Engineer: The target is the PTS EIIB type-4 domain-containing protein from Pediococcus, or possibly one domain of it: MSEQQKKIVFRVDNRLVHGQIAVNWKQAYQFSAIIVPDNQLAQDKLNQTLMKMAIRAADLKGYFVSVEEAPDVIRKLSVVHQGLLADNRSKDSVFVVCRTPAVVRKIVEGGVKADSVTLWNMFKQPKKEKIFGVVYMDESDIEDVRAIEKTGVSVAIQETPYSKKITVPQKI

The starting minibinder is: SLEDFSSPEKILRRIRREIRGLSRAEAEKEAIRLLRRYRKVQAKGSLTPAERFARWEKLAQPIVDIFNQKDQ

Predicted structure:
Amino acid sequence: MSEQQKKIVFRVDNRLVHGQIAVNWKQAYQFSAIIVPDNQLAQDKLNQTLMKMAIRAADLKGYFVSVEEAPDVIRKLSVVHQGLLADNRSKDSVFVVCRTPAVVRKIVEGGVKADSVTLWNMFKQPKKEKIFGVVYMDESDIEDVRAIEKTGVSVAIQETPYSKKITVPQKI
Amino acid sequence: SLEDFSSPEKILRRIRREIRGLSRAEAEKEAIRLLRRYRKVQAKGSLTPAERFARWEKLAQPIVDIFNQKDQ
């Protein structure tokens, strides 16, 4: 029998982990772990400690890893334990928070099979155009989303777990 | 004293005081030590997970600002 696996849910957010994720998305997706693959944050001990303590205060466990380490960590954390999980069998997800679509792309092209990818808080910068709400994208972002979708998962703009999903355009 | 760990404002004041004159690396170690103690004190309260997260979230930018100023 093949190994059972938790759902792997990706979210792109330039703020990484903030209150909406720790409370609202946790309620909706029933996760107990957040994985934050971000090379800059992985090397920033002070900011990592601050975010880790905030996450822990919300009864979550945070995993702060490099983008290169992420596929192995995600796979390890997505394994459902046999036997005992028959009683604790939940619809738990592994929640992966990425700063940009490029990070999601690298991880899914590295073999991680995403069940969901949502975008929010992609802030205004030179050459980026407003797509919807607080999601600004340039051609590189669009190309990264297309590459992610080629692996077999839809990418949607979605502010909250209960908000309407907005399709990412094929071209700017 | 434990009073320094009772609120975000007080722990920020304590951090500013304790890191004065330290190198960046030493200041980071001291700030992390103090924040771990703050976590332990805050864990004894009756706040909800959302309230606890919000208190921690309030510390993030001020601490970044303290260390940006120190680098000047």

Analyst: Every structure and outcome here is a prediction, and none comes from measurement.

Engineer: Binder Ile32 lies against target Lys45, Leu46 and Thr49, and binder Phe67 against Leu46. After I32Q/F67S, does the binder attach better?

Analyst: No, it is predicted to attach far less well, with no reliable bound arrangement. Both edits put polar groups beside target Leu46, which probably needs nonpolar cover. The starting design remains the template.

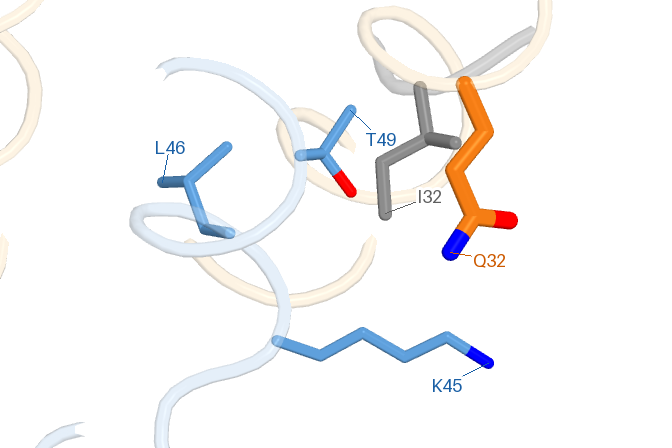
I32Q near target Lys45, Leu46 and Thr49, with the old side chain gray, the new one orange and target residues blue. In every panel, a dashed line is a polar contact in that particular model; a bond that most other predictions lack is treated as absent in the text.

Engineer: Binder Phe53 touches target Val17, His18, Gly19, Ala22, Ala54, Ile55 and Ala58, while binder Trp56 meets Met53 and Ala54. Would F53E/W56Y make binding worse or better?

Analyst: Much worse, by prediction, and again the binder finds no convincing placement. A carboxylate may be costly on that largely nonpolar patch, though the edits can't be separated.

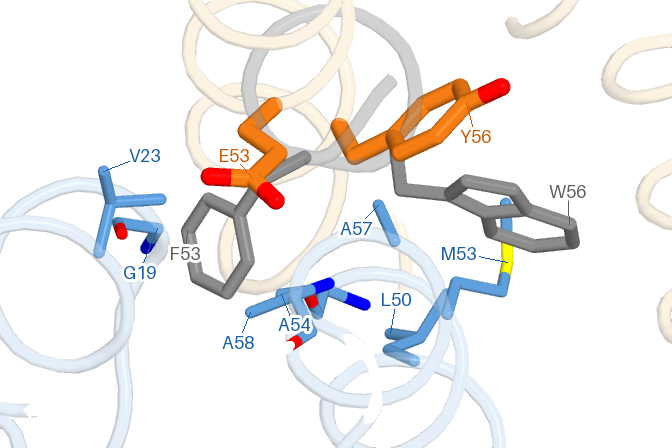
F53E/W56Y with target Gly19, Val23, Met53, Ala54 and Ala57.

Engineer: Binder Arg39 presses against the equally positive target Arg56. Binder Glu57 pairs with target Arg15, touches His18 and hydrogen-bonds to Gly19's backbone; binder Ile63 covers Leu46 and Leu50. Does R39F/E57R/I63T tend to improve or spoil binding?

Analyst: It tends to spoil predicted binding. Phe39 reaches target Met53, but Arg57 holds no lasting contact and Thr63 keeps only Leu50. Those losses plausibly outweigh any relief from charge repulsion.

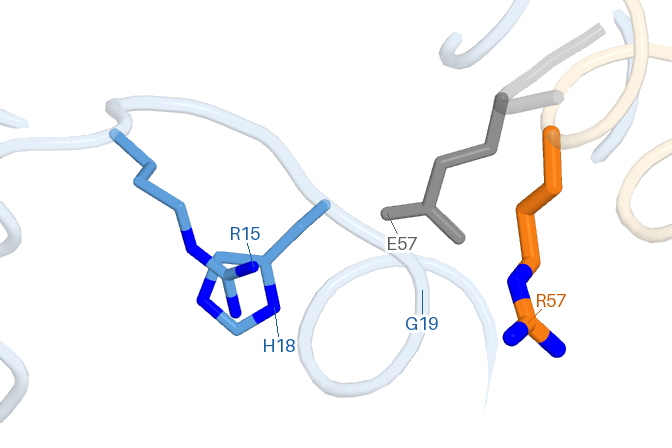
E57R with target Arg15, His18 and Gly19.

Engineer: What's the likely effect of R39E/W56A? Binder Arg39 faces target Arg56, and binder Trp56 rests on target Met53 and Ala54.

Analyst: A predicted gain in binding, so this becomes the template. Glu39 forms a salt bridge with target Arg56 and touches Met53. Ala56 keeps tryptophan's partners, and binder Leu35 and Tyr38 pick up target Thr49 and Met53 respectively, while some other contacts lapse. Attraction replacing repulsion, less bulk, or both could be responsible.

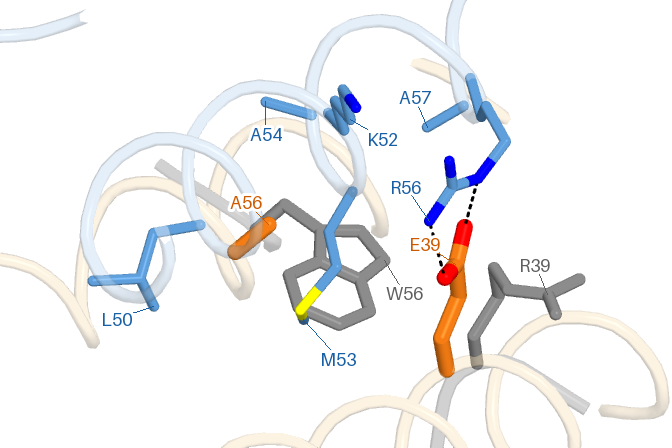
R39E/W56A with target Met53, Ala54 and Arg56.

Engineer: Binder Glu28 grazes target Leu46, Ala56 sits on target Met53 and Ala54, and Glu57 pairs with target Arg15. Is attachment better after E28V/A56W/E57Y?

Analyst: No, modelled attachment is far weaker. Val28 settles on target Leu46 and Trp56 keeps alanine's partners, but Tyr57 only brushes Arg15. Binder Ile32 loses Leu46, and Leu35 loses Thr49 and Leu50. The returning tryptophan may wedge the helices out of position.

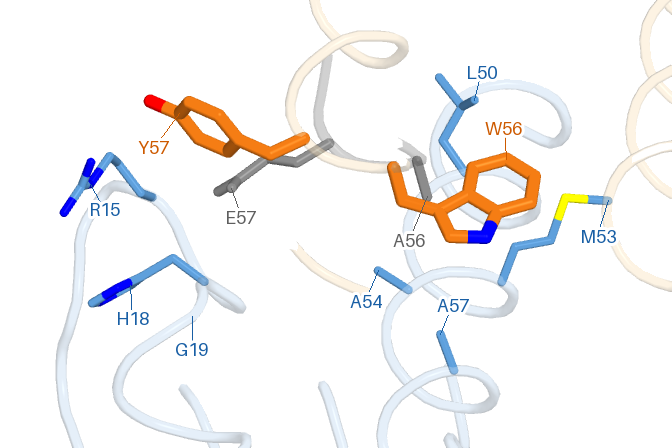
A56W/E57Y with target Arg15, Met53 and Ala54.

Engineer: Would R52E/E57Y/V64L make things worse or better? Binder Arg52 touches target Ala57, Glu57 has its bridge to target Arg15, and Val64 hardly reaches target Asn47.

Analyst: Neither, in the prediction, so the template stays. Glu52 still touches Ala57, Tyr57 lies against target His18, Met51 and Ala54, and Leu64 meets Asn47 and Leu50. New packing may offset the lost bridge. Tyr57 can evidently be accommodated, so it is unlikely to explain the previous drop alone.

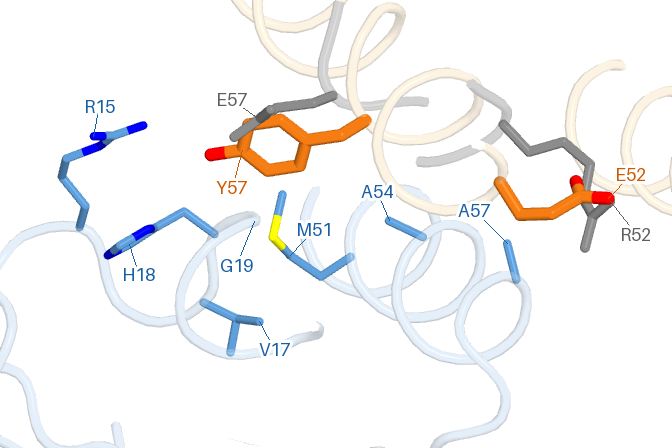
R52E/E57Y with target Arg15, His18, Met51, Ala54 and Ala57.

Engineer: Binder Tyr38 and Glu39 both touch target Met53, Glu39 also pairs with Arg56, and binder Leu59 skims Leu50 and Met53. Does Y38V/E39N/L59K improve or spoil binding?

Analyst: It is expected to spoil it badly. Val38 and Lys59 make no persistent contact, Asn39 keeps only Met53, and the salt bridges to target Arg56 and Arg15 disappear. Thinner cover around Met53 and lost charge pairing probably both contribute.

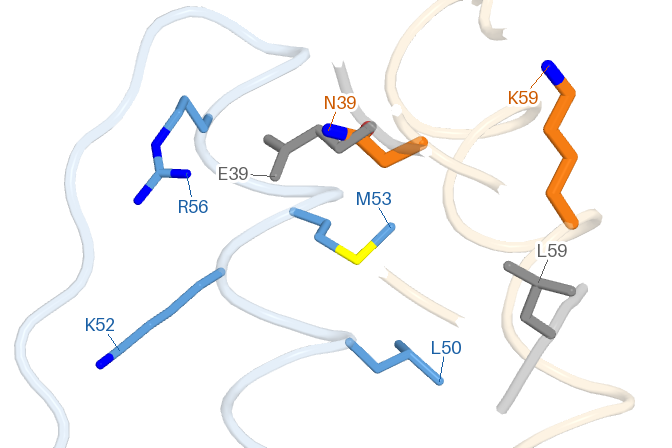
E39N/L59K with target Leu50, Met53 and Arg56.

Engineer: What should we expect from E39K/R52L, given binder Glu39's contacts with target Met53 and Arg56, and binder Arg52's with Ala57?

Analyst: A large predicted loss in binding. Leu52 retains Ala57 and Lys39 retains Met53, but the lysine also lies against target Arg56. Repulsion in that arrangement is a plausible contributor.

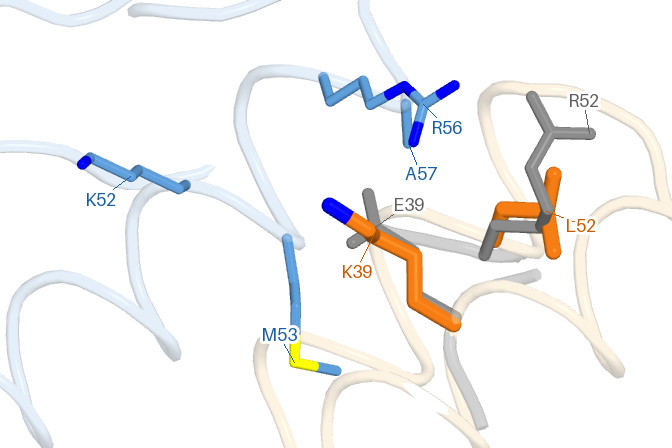
E39K/R52L with target Met53, Arg56 and Ala57.

Engineer: Does E39S/A60S give better attachment? Binder Glu39 meets target Met53 and Arg56, and binder Ala60 just reaches Leu50.

Analyst: No, computed attachment is weaker. Ser60 is as marginal as the alanine, while Ser39 touches Met53 without bridging to Arg56. Binder Leu35 also loses target Thr49. The missing charge pair is the likeliest cause.

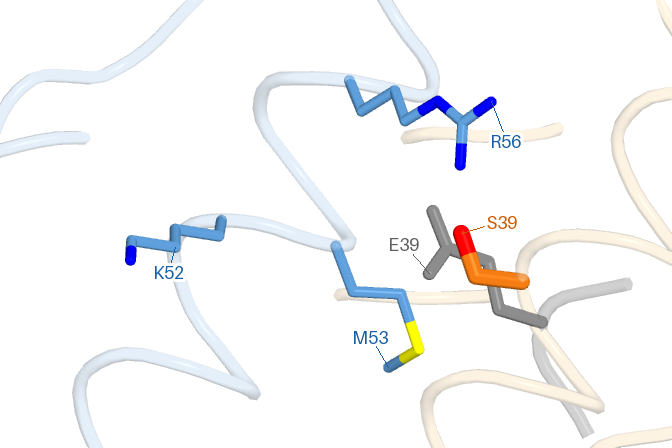
E39S with target Lys52, Met53 and Arg56.

Engineer: From the same contacts, binder Glu39 on target Met53 and Arg56 and binder Arg52 on Ala57, would E39N/R52Y be worse or better?

Analyst: Far worse, as modelled. Tyr52 keeps Ala57, and Asn39 touches both of glutamate's partners but has no charge. Binder Leu35 also loses target Leu50, and Glu57 its bridge to Arg15, suggesting a disturbance beyond the edited sites.

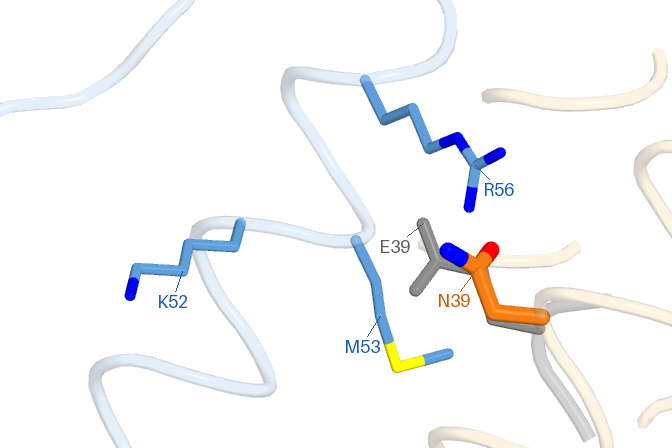
E39N with target Lys52, Met53 and Arg56.

Engineer: Binder Leu35 spans target Thr49, Leu50 and Met53, near Glu39's contacts with Met53 and Arg56. Does L35F/E39K tend to help or harm binding?

Analyst: It seems to do neither in the prediction, and the template holds. Phe35 covers Leu50 and Met53. This time Lys39 touches target Met53 and hydrogen-bonds to its backbone instead of lying against Arg56. That may spare it the repulsion, so the salt bridge looks useful but replaceable.

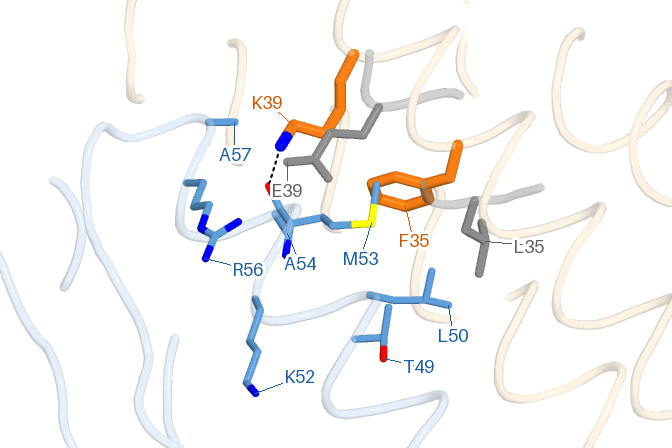
L35F/E39K with target Thr49, Leu50, Met53 and Arg56.

Engineer: In the template, binder Phe53 contacts target His18, Gly19, Ala22 and Ala54, and binder Ile63 contacts Leu46 and Leu50. What's the likely effect of F53R/I63V?

Analyst: Binding is predicted to gain, making this the new template. Val63 keeps both leucines, yet Arg53 touches only target Ala57, and binder Glu57 loses its bridge to Arg15. The contacts don't explain the improvement.

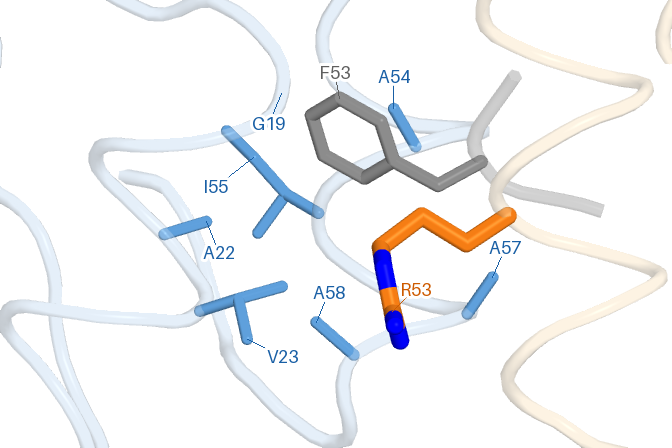
F53R with target Gly19, Ala22, Ala54 and Ala57.

Engineer: Binder Ile32 rests on target Lys45, Leu46 and Thr49, and binder Arg36 sits near the like charge of target Arg56. Does the binder attach better after I32A/R36Q?

Analyst: No, predicted attachment falls sharply, leaving no trustworthy bound structure. Removing a repulsion should be harmless, so suspicion falls on shrinking Ile32. The earlier variant with Gln32 behaves similarly, although neither isolates the position.

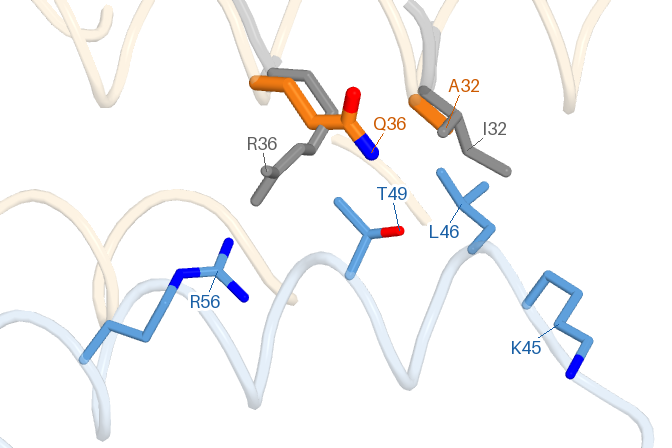
I32A/R36Q with target Lys45, Leu46, Thr49 and Arg56.

Engineer: Binder Arg53 touches target Ala57, Glu57 hydrogen-bonds to target Gly19's backbone, and Val63 meets target Leu46 and Leu50. Would R53I/E57D/V63M be worse or better?

Analyst: Better, by prediction, and it takes over as the template. Ile53 nestles among target Gly19, Val23, Ala54, Ala57 and Ala58. Asp57 preserves the hydrogen bond, Met63 keeps both leucines, and binder Leu59 gains target Met53. A branched hydrophobe probably suits that patch of small side chains, though the edits share the credit.

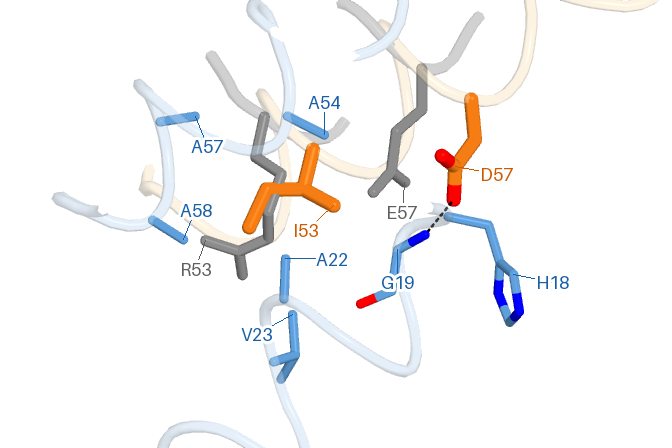
R53I/E57D with target Gly19, Val23, Ala54, Ala57 and Ala58.

Engineer: Binder Ile19 and Lys58 have no regular target partners, while Met63 covers target Leu46 and Leu50. Does I19V/K58A/M63V improve or spoil binding?

Analyst: Apparently neither: predicted binding is about level, so the template stands. Val19 and Ala58 also lack partners, and Val63 keeps both leucines, although binder Ile53 loses target Ala54 and Leu59 loses Met53. Methionine at 63 thus seems unlikely to be the main source of the previous gain.

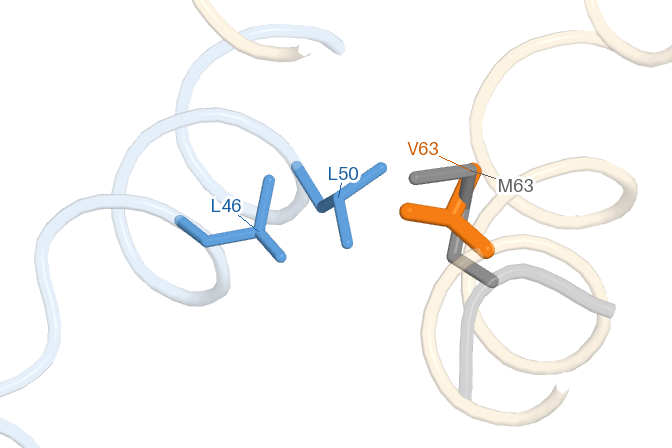
M63V with target Leu46 and Leu50.

Engineer: Which design is best overall?

Analyst: The template carrying R39E/F53I/W56A/E57D/I63M relative to the start. It is predicted to bind far better, with a confidently modelled interface: SLEDFSSPEKILRRIRREIRGLSRAEAEKEAIRLLRRYEKVQAKGSLTPAERIARADKLAQPMVDIFNQKDQ

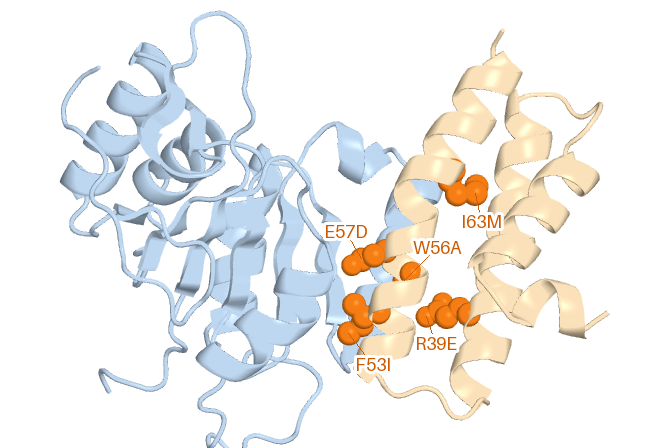
The final complex, with the target pale blue, the binder pale orange and side chains that differ from the start as orange spheres.

Engineer: What does this target want from a binder?

Analyst: The predictions favor nonpolar cover along the target helix bearing Leu46, Leu50, Met53 and Ala54, supplied by the binder's third and fourth helices. Binder Ile32 and Phe67 cover Leu46, Leu35 and Met63 cover Leu50, and Tyr38 and Leu59 flank Met53. Valine also serves at binder position 63. The best design has a small alanine at 56 and an isoleucine at 53 reaching toward target Gly19 and Val23, although arginine also works there.

At the edges, they favor an acid at binder position 39 opposite target Arg56, and a hydrogen-bond partner at 57 for target Gly19's backbone. The bridge to target Arg15 appears dispensable.

Since all edits come in combinations, the cautions are inferences: avoid shrinking binder Ile32, putting polar side chains against target Leu46, placing an acid at binder position 53, restoring bulk at 56, or pressing a positive charge from 39 against target Arg56.